# A nanobody on a CopY family transcriptional regulator

The nanobody covers an exposed helix of a CopY family transcriptional regulator from Actinomycetes, together with the neighboring loops and the end of a strand. All effects on binding described here are computed, as are the structures, and none has been measured.

Target sequence: MSDTGAERRAAGELEASVLAALWAAGGPRTAAQVQESLPMPLARTTVATILARLHEKGAVLRERAGRGYAYSPAQDAHGLTARRMHHELDKDSDREVVLARFVSQLSPDDEQVLRGLLEAGGQ

Starting nanobody: QVQLQESGGGLVQAGDSLRLSCAASGRTSLIVNMGWFRQAPGKEREFVAGINLSSGITHYADFVKGRFTISRDNVKNTVYLQMNSLKPEDTAVYYCAAIAPKRGSSLDDYETYWGQGTQVTVSS

Predicted starting complex, target first:
């Protein structure tokens, strides 16, 4: 009774724990990185399987990272767009000049939004 | 820069319902996901339910699917967890969490804000 029930419940607890680890991570994580953050020992292949299932359910996003994937909590299309903008910024070694040009070309509405966001973050 | 306050916990009997609330304040326009987690004594924190605030898509842990419902009031910047058919196994401190882009860093990175937690106790 207890062994079979505990094993099923443990598997469900593992998915919930992996997702909690991703929410706490502060950035995308590979299966190895997730494995290292978990409080219980799990095989890397088990963690990767759990992450693949979470991705299939739409609970996480993934991107190529070497031979595998890095995972993050699910984001909407807006989050993907923001990531692509950041990627473009990372391509240029003179980030400050690029940011200056980007800011100088903002519409008045976008400038107001950006200024508000930056000021709230400073408080 | 985001503060979360949970409420609605308490002591109930098995089979009862509770509704948890989590009010967000501060830079709430930056929040992209919110969710509920729980931690029972001697166990690690586990995901319960989450909601993407733009798409409205929800996700539930297998152990609570069908019994709990996460929802959001965008005007009040509040998320709710409606908990029906509660079981003693649901006894835990429930935490609200919010994910926002990390200020001054890569947009790949994010900050996760946590509430203080609210106790839910389900007696048999």
């Amino acid at each position: 009774m207890s062994d079979t029930g505990a094993e099923r419940r443990a598997a469900g607890e593992l998915e919930a724990s992996v997702l909690a680890a991703l929410w706490a991570a502060g950035g995308p994580r590979t299966a190895a990185q997730v494995q290292e953050s978990l409080p219980m020992p799990l095989a890397r292949t088990t963690v990767a399987t759990i992450l693949a299932r979470l991705h299939e359910k739409g609970a996480v996003l993934r991107e190529r990272a070497g031979r595998g994937y890095a995972y993050s909590p699910a984001q909407d299309a807006h989050g993907l767009t923001a990531r692509r903008m950041h990627h473009e910024l990372d391509k240029d070694s003179d980030r400050e000049v690029v940011l200056a040009r980007f800011v100088s070309q903002l519409s008045p509405d976008d400038e107001q939004v950006l200024r508000g966001l930056l000021e709230a973050g400073g408080q | 820069q985001v503060q979360l306050q949970e409420s609605g916990g308490g002591l109930v009997q098995a089979g009862d319902s509770l509704r948890l609330s989590c009010a967000a304040s501060g830079r709430t326009s930056l929040i992209v996901n919110m969710g509920w987690f729980r931690q029972a004594p001697g166990k690690e924190r586990e995901f319960v339910a989450g909601i993407n605030l733009s798409s409205g898509i929800t996700h539930y842990a297998d152990f609570v699917k069908g019994r709990f419902t996460i929802s959001r009031d965008n005007v009040k910047n509040t998320v709710y967890l409606q908990m029906n058919s509660l079981k003693p196994e649901d006894t835990a401190v429930y935490y609200c969490a919010a994910i926002a882009p990390k200020r001054g860093s890569s947009l790949d990175d994010y900050e996760t804000y946590w509430g203080q937690g609210t106790q839910v106790t389900v007696s048999s």

Numbering runs sequentially along each chain, without an antibody scheme. At the center of the site is target Trp23, surrounded by the binder's Asn33, Phe37, Phe47, Ala97, Ile99 and Thr112. The nanobody's framework lies along the same helix, CDR2 reaches target Asp76, and CDR3 meets the loop from Gly26 to Pro28. Each design is compared with its parent, the best sequence up to that point. Substitutions are always in the binder.

## Trp23 and the surrounding loops

Gly35Val, in CDR1, is strongly disfavored by the calculation. Gly35 only grazes target Trp23, and with valine the nanobody cannot be placed reliably. The likely explanation is that glycine leaves room for the indole ring, and a branched side chain intrudes on that space.

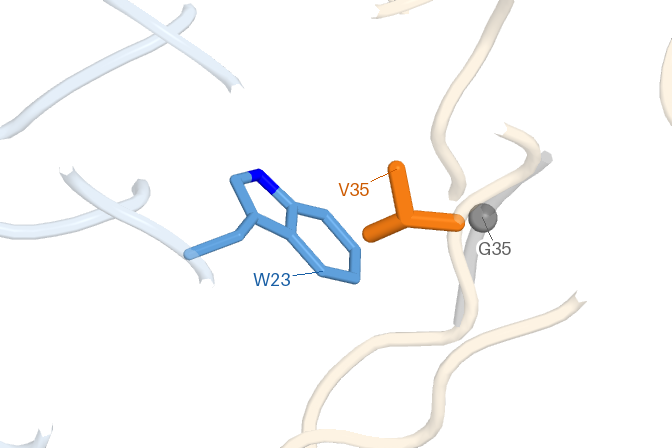
Gly35Val laid onto the parent's pose beside target Trp23, with the old side chain in gray, the new one in orange and target residues in blue. Throughout, dashed lines are the polar contacts of just the one model drawn; the text counts only contacts that most of the models share.

With Asn52Phe in CDR2 and Lys102Arg in CDR3, predicted affinity decreases sharply. In the parent, Asn52 brushes target Ala74, Gln75 and Asp76, while Lys102 has no lasting contact. The variant has no dependable binding mode to inspect, so this design alone cannot tell us which substitution is responsible.

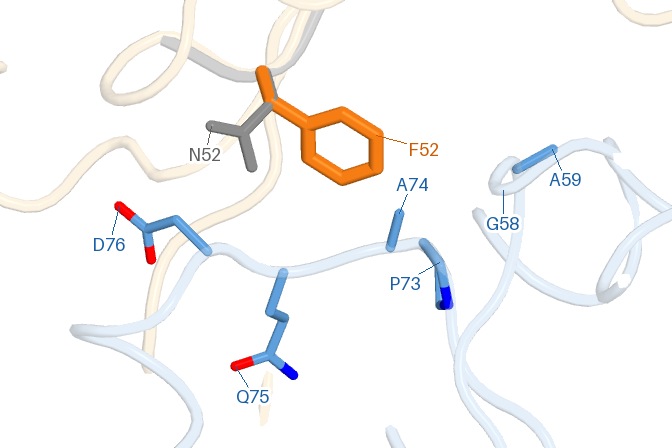
Asn52Phe laid onto the parent's pose, with target Gly58, Ala59 and Pro73 to Asp76.

Combining Gly35Leu with the CDR3 substitution Tyr110Arg is expected to reduce affinity greatly, and the modelled complex becomes uncertain. Leucine puts still more bulk next to target Trp23. Tyr110 normally rests against target Gly26, Gly27 and Pro73, hydrogen bonds to the backbone of Leu22 and Gly27, and pairs its own backbone with Gly26. A flexible, charged arginine seems a poor replacement for that flat ring, though either substitution could account for the loss.

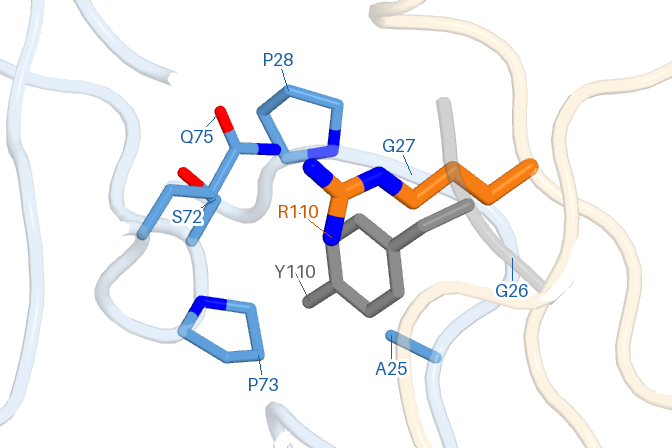
Tyr110Arg with target Ala25 to Pro28, Ser72, Pro73 and Gln75.

Arg103Ser, also in CDR3, brings a large decrease in predicted affinity. Arg103 makes no persistent contact with the target in this parent, yet the serine variant finds no convincing position. The contacts do not explain this result.

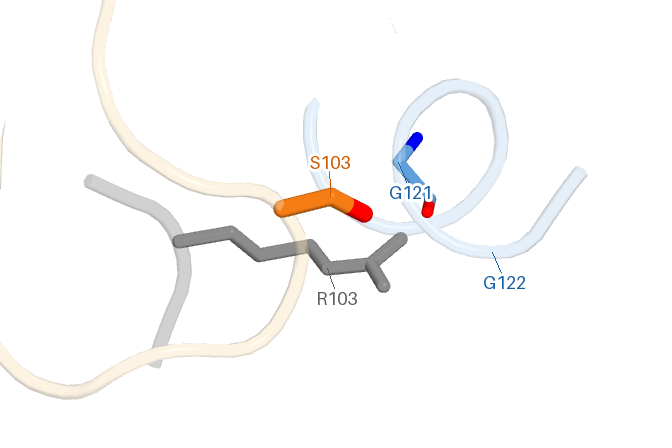
Arg103Ser laid onto the parent's pose, near target Gly121 and Gly122.

The calculation disfavors Asn52Ser. Where asparagine lightly touches the target loop from Ala74 to Asp76, the shorter serine keeps only a glancing contact with Asp76. Shrinking this side chain probably leaves the loop less well covered.

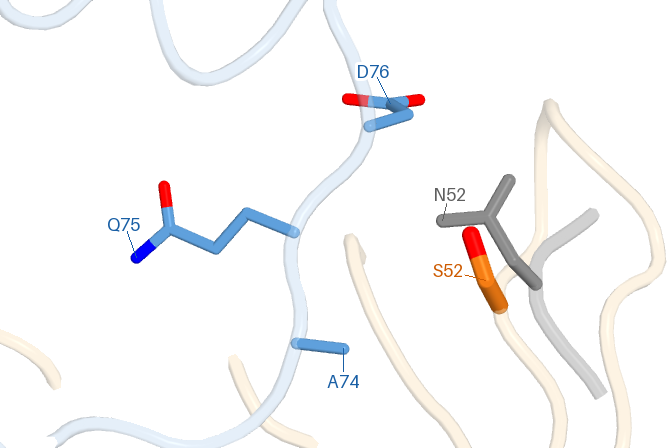
Asn52Ser beside target Ala74, Gln75 and Asp76.

## CDR1 and CDR3 on either side of Trp23

Predicted affinity falls steeply when Asn33Val and Met34Gln are made together in CDR1. Asn33 lies against target Trp23 and hydrogen bonds to the backbone of Ala74, which a valine side chain cannot do. Met34 scarcely reaches Trp23, but this position usually points into a nanobody's core, where polar glutamine may be unsettling. No reliable complex emerges, and the two effects cannot be separated.

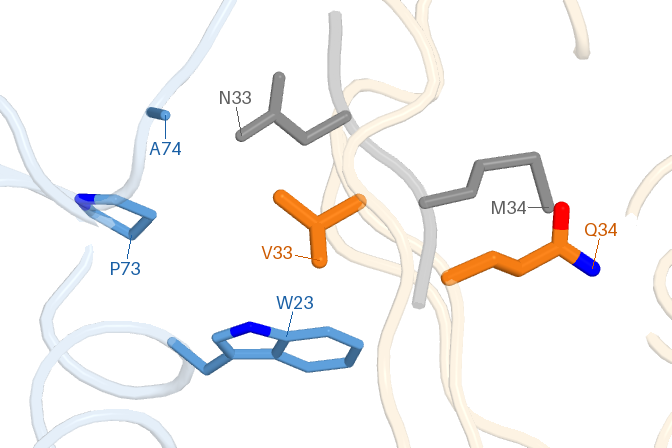
Asn33Val and Met34Gln with target Trp23, Pro73 and Ala74.

The CDR3 pair Ile99Leu and Tyr110Ser is also heavily disfavored in the calculation, leaving the binding mode unresolved. Ile99 fits against target Trp23 and Pro73, and leucine keeps its hydrophobicity while changing its shape. Serine has a hydroxyl but lacks the reach and ring that let Tyr110 cover the Gly26 loop. Losing the ring looks the more drastic change, although neither is tested alone.

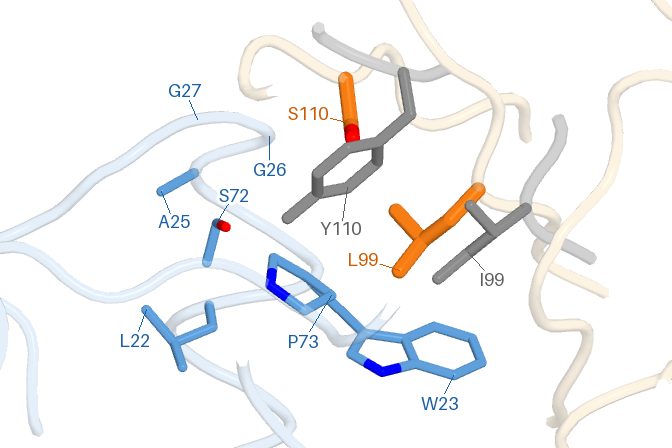
Ile99Leu and Tyr110Ser with target Leu22, Trp23, Ala25 to Gly27, Ser72 and Pro73.

Asn33Arg with Tyr110Thr is expected to reduce affinity severely. Again the nanobody has no well-defined placement. Arginine may be too long for the space between target Trp23 and Ala74, and threonine too short to span Gly26, Gly27 and Pro73. Every replacement of Tyr110 has come with another substitution, so the case for tyrosine rests partly on its extensive contacts in the parent.

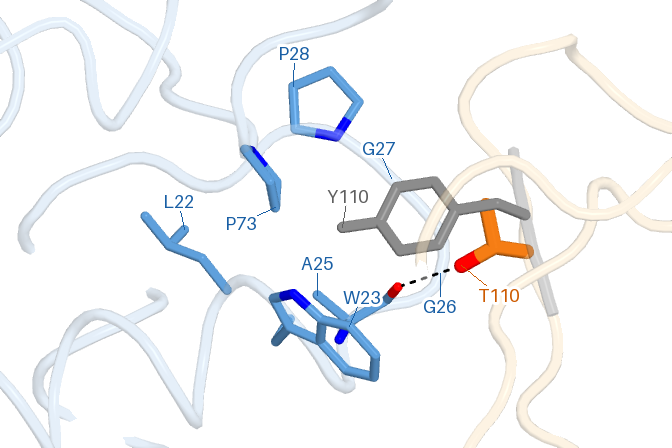
Tyr110Thr with target Leu22, Trp23, Ala25 to Pro28 and Pro73.

## The rim formed by CDR2 and CDR3

Ser106His and Asp109Trp, both in CDR3, leave predicted affinity essentially unchanged. Ser106 has no stable contact, and histidine just reaches target Asp90. Asp109 skims target Gly26 to Pro28, whereas tryptophan settles against Pro28. Binder Asp108 also comes close to the like charge of target Glu63, which might offset any benefit. The rim accommodates these larger residues, but the starting sequence remains the parent.

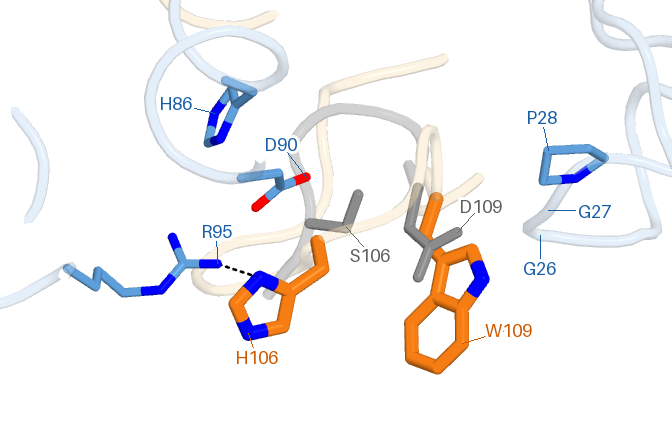
Ser106His and Asp109Trp with target Gly26 to Pro28, His86, Asp90 and Arg95.

Asn52Phe together with Ile57Gly, both in CDR2, is favored by the calculation. Phe52 lies firmly against target Ala74, Gln75 and Asp76, which asparagine only brushed. Position 57 has no consistent contact as either isoleucine or glycine. Elsewhere, binder His59 loses its contact with target Ala59, and binder Asp108 approaches target Glu63.

The ring's better coverage of the loop is a plausible source of the gain, consistent with the loss predicted for serine. However, the same phenylalanine fared badly alongside Lys102Arg. Either that arginine was harmful or Gly57 helps CDR2 accommodate the ring, so the credit belongs to the pair. Both substitutions are carried into the new parent.

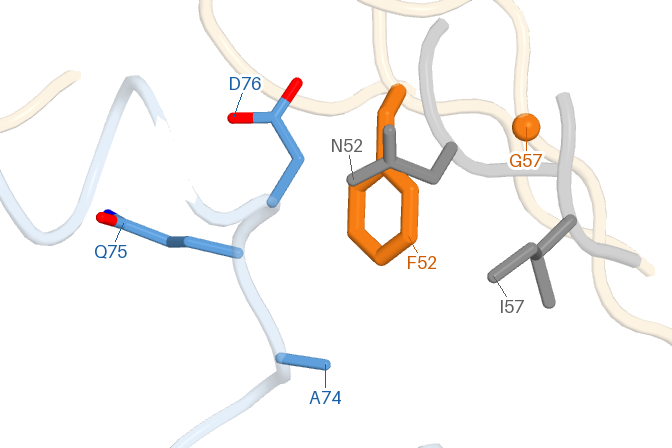
Asn52Phe and Ile57Gly with target Ala74, Gln75 and Asp76.

On this parent, Arg103Ile plus Leu107Phe in CDR3 decreases predicted affinity. Neither residue at position 103 holds a steady contact. Leu107 rests on target Arg83, and phenylalanine extends that contact to Ala82 and His86 on the same helix. The nanobody shifts, however. Its Val32 meets target Ala74, Asn33 hydrogen bonds to the Pro73 backbone, and His59 regains Ala59, while binder Glu46 moves away from the like charge of target Glu13. Against these changes, Phe52 loses target Asp76. A local gain in contact can thus accompany a poorer predicted complex.

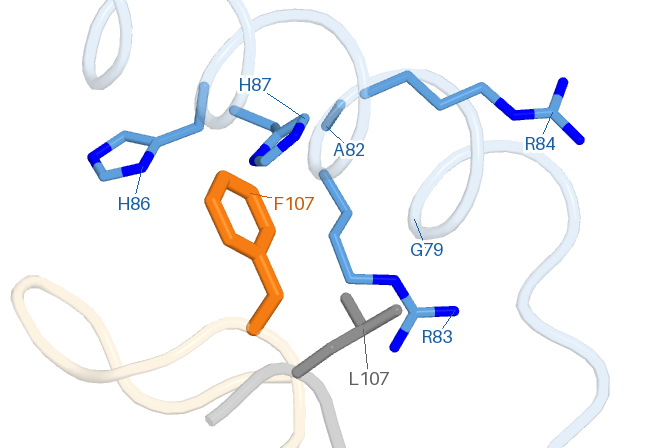
Leu107Phe in the double variant, with target Gly79, Ala82 to Arg84, His86 and His87.

A large reduction in affinity is expected from Asp108Gly. This CDR3 aspartate sits against target Pro28 and near Glu63, so removing it might seem to relieve repulsion. Instead the model no longer settles on a complex. The lost Pro28 contact and the added flexibility of glycine may outweigh any electrostatic relief.

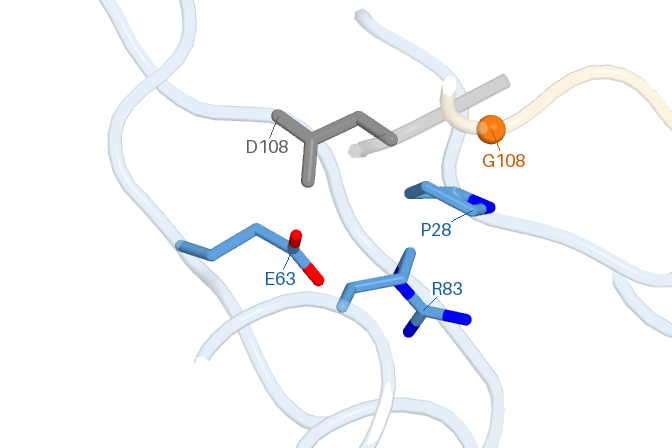
Asp108Gly with target Pro28, Glu63 and Arg83.

Phe52Trp lowers predicted affinity drastically. Phenylalanine already covers target Ala74 to Asp76, and the tryptophan variant cannot be positioned with confidence. The space appears to have a size limit: serine underfills it, phenylalanine can fit, and the fused rings of tryptophan are probably too broad.

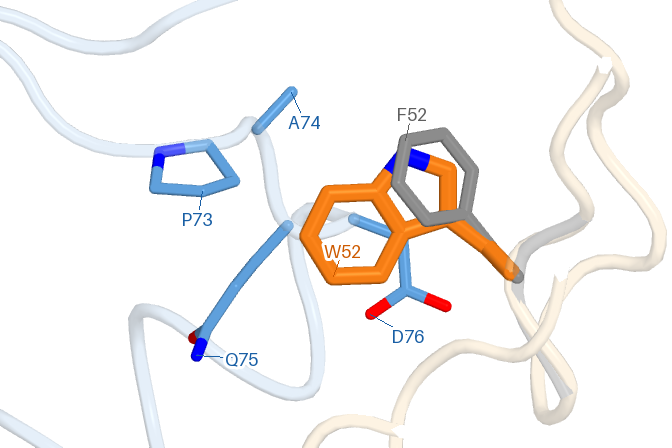
Phe52Trp laid onto the parent's pose, with target Pro73 to Asp76.

## CDR3 and the helix bearing Arg83

The calculation strongly disfavors Glu111Tyr. Glu111 has no regular contact with the target, so the loss of a credible binding mode has no direct explanation at the interface. It lies between the binder's Tyr110 and Thr112, both of which hydrogen bond to the target, and may help hold that stretch in shape.

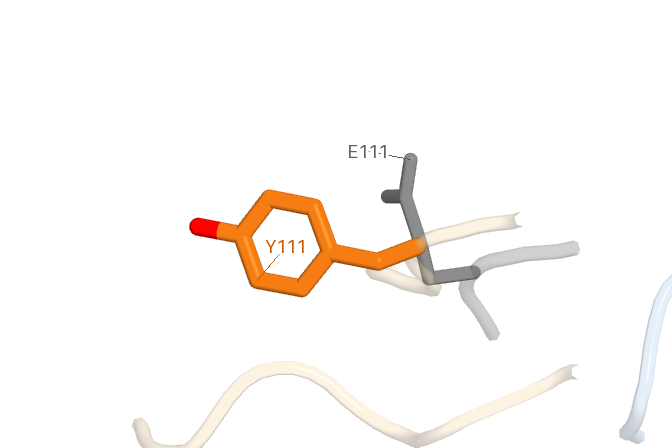
Glu111Tyr, with no target residue close enough to be drawn.

When Leu107Phe accompanies Glu111Tyr, predicted affinity again ends far below the parent's. This time a complex can be modelled, with Phe107 against target Ala82, Arg83 and His86 and Tyr111 making no lasting contact. The nanobody has moved: its Glu46 leaves target Ala16 and the nearby Glu13, and its Phe47 loses the backbone hydrogen bond to Ala16. Given the previous design, tyrosine is the likelier culprit.

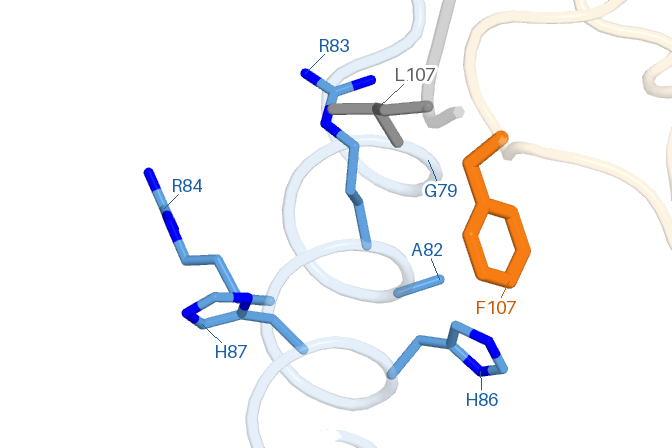
Leu107Phe in the design containing Glu111Tyr, with target Gly79, Ala82 to Arg84, His86 and His87.

Leu107Phe on its own is expected to enhance affinity. The contact again grows from target Arg83 to include Ala82 and His86, now without losses elsewhere. A broad aromatic ring suits a helix face offering a methyl group, the long arm of an arginine and an imidazole. Because the parent is the same, this result points to Arg103Ile and Glu111Tyr as the liabilities in the earlier pairs. Phe107 is carried into the new parent.

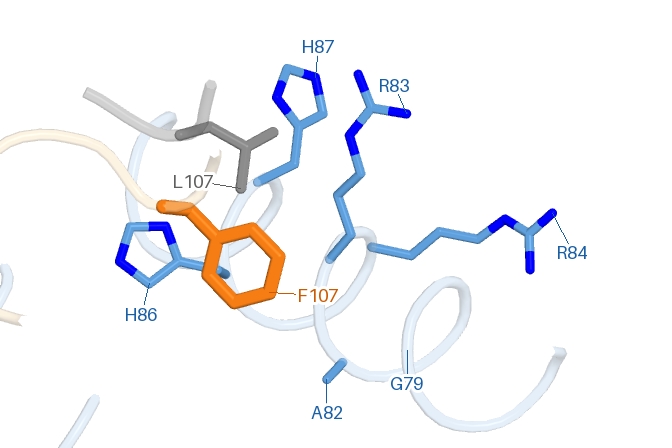
Leu107Phe alone, with target Gly79, Ala82 to Arg84, His86 and His87.

With Leu53Trp in CDR2 and Arg103Ile in CDR3, predicted affinity drops a long way. Position 53 makes no sustained contact before or after. In this parent, Arg103 hydrogen bonds to the backbone of target Gly121, a bond that isoleucine loses. The nanobody also shifts, so that its Phe52 and Ser55 both leave target Asp76, costing Ser55 a hydrogen bond. Either substitution could contribute. Replacing Arg103 was also unfavorable where it had no steady contact, which suggests a role beyond the Gly121 bond, perhaps in shaping CDR3.

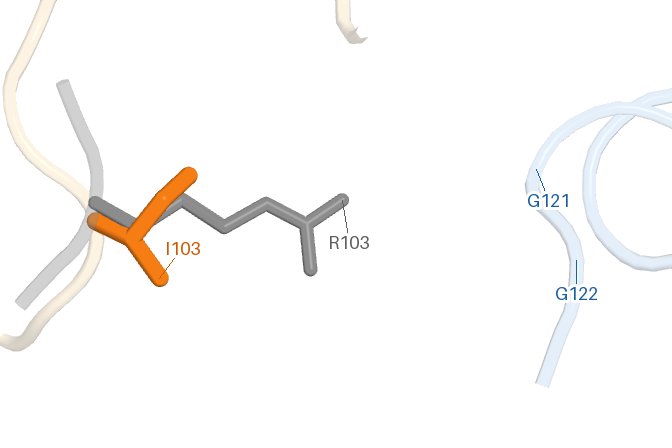
Arg103Ile near target Gly121 and Gly122.

## The whole interface

The best design carries Asn52Phe, Ile57Gly and Leu107Phe. Its predicted affinity is far higher than that of the starting nanobody, although confidence in the modelled interface is only moderate.

Final nanobody: QVQLQESGGGLVQAGDSLRLSCAASGRTSLIVNMGWFRQAPGKEREFVAGIFLSSGGTHYADFVKGRFTISRDNVKNTVYLQMNSLKPEDTAVYYCAAIAPKRGSSFDDYETYWGQGTQVTVSS

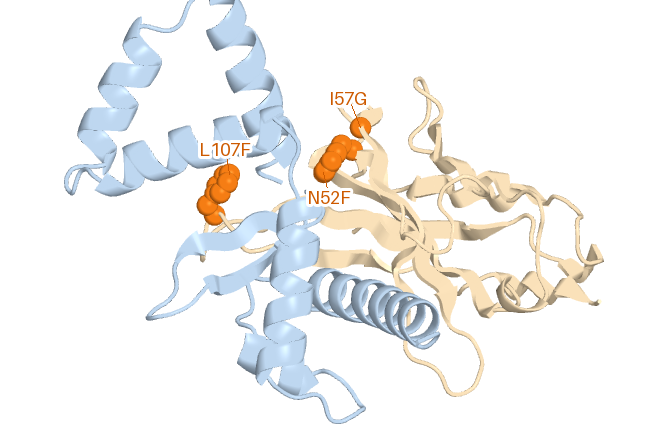
The final complex, with the target in pale blue, the binder in pale orange and the side chains that differ from the start as orange spheres.

The predictions favor keeping the binder's close fit around target Trp23, with Gly35 leaving room and Asn33, Phe37, Phe47, Ala97, Ile99 and Thr112 lining the site. Several of these are never varied, so their importance is inferred from contacts. The same holds for Ser54 and Ser55, which hydrogen bond to target Asp76, and Asp62, which forms a salt bridge with target Lys57. Binder Tyr110 supplies the ring and hydrogen bonds that suit the Gly26 loop. Binder Asp108 meets target Pro28 and, in the final model, forms a salt bridge with Arg83.

At the edges, the calculation favors phenylalanine at binder position 107 against target Ala82, Arg83 and His86, and at position 52, together with Gly57, against Ala74 to Asp76. It disfavors added bulk at 35, serine or tryptophan at 52, glycine at 108, and the tested replacements of Arg103 and Glu111, even where those residues show no steady contact with the target.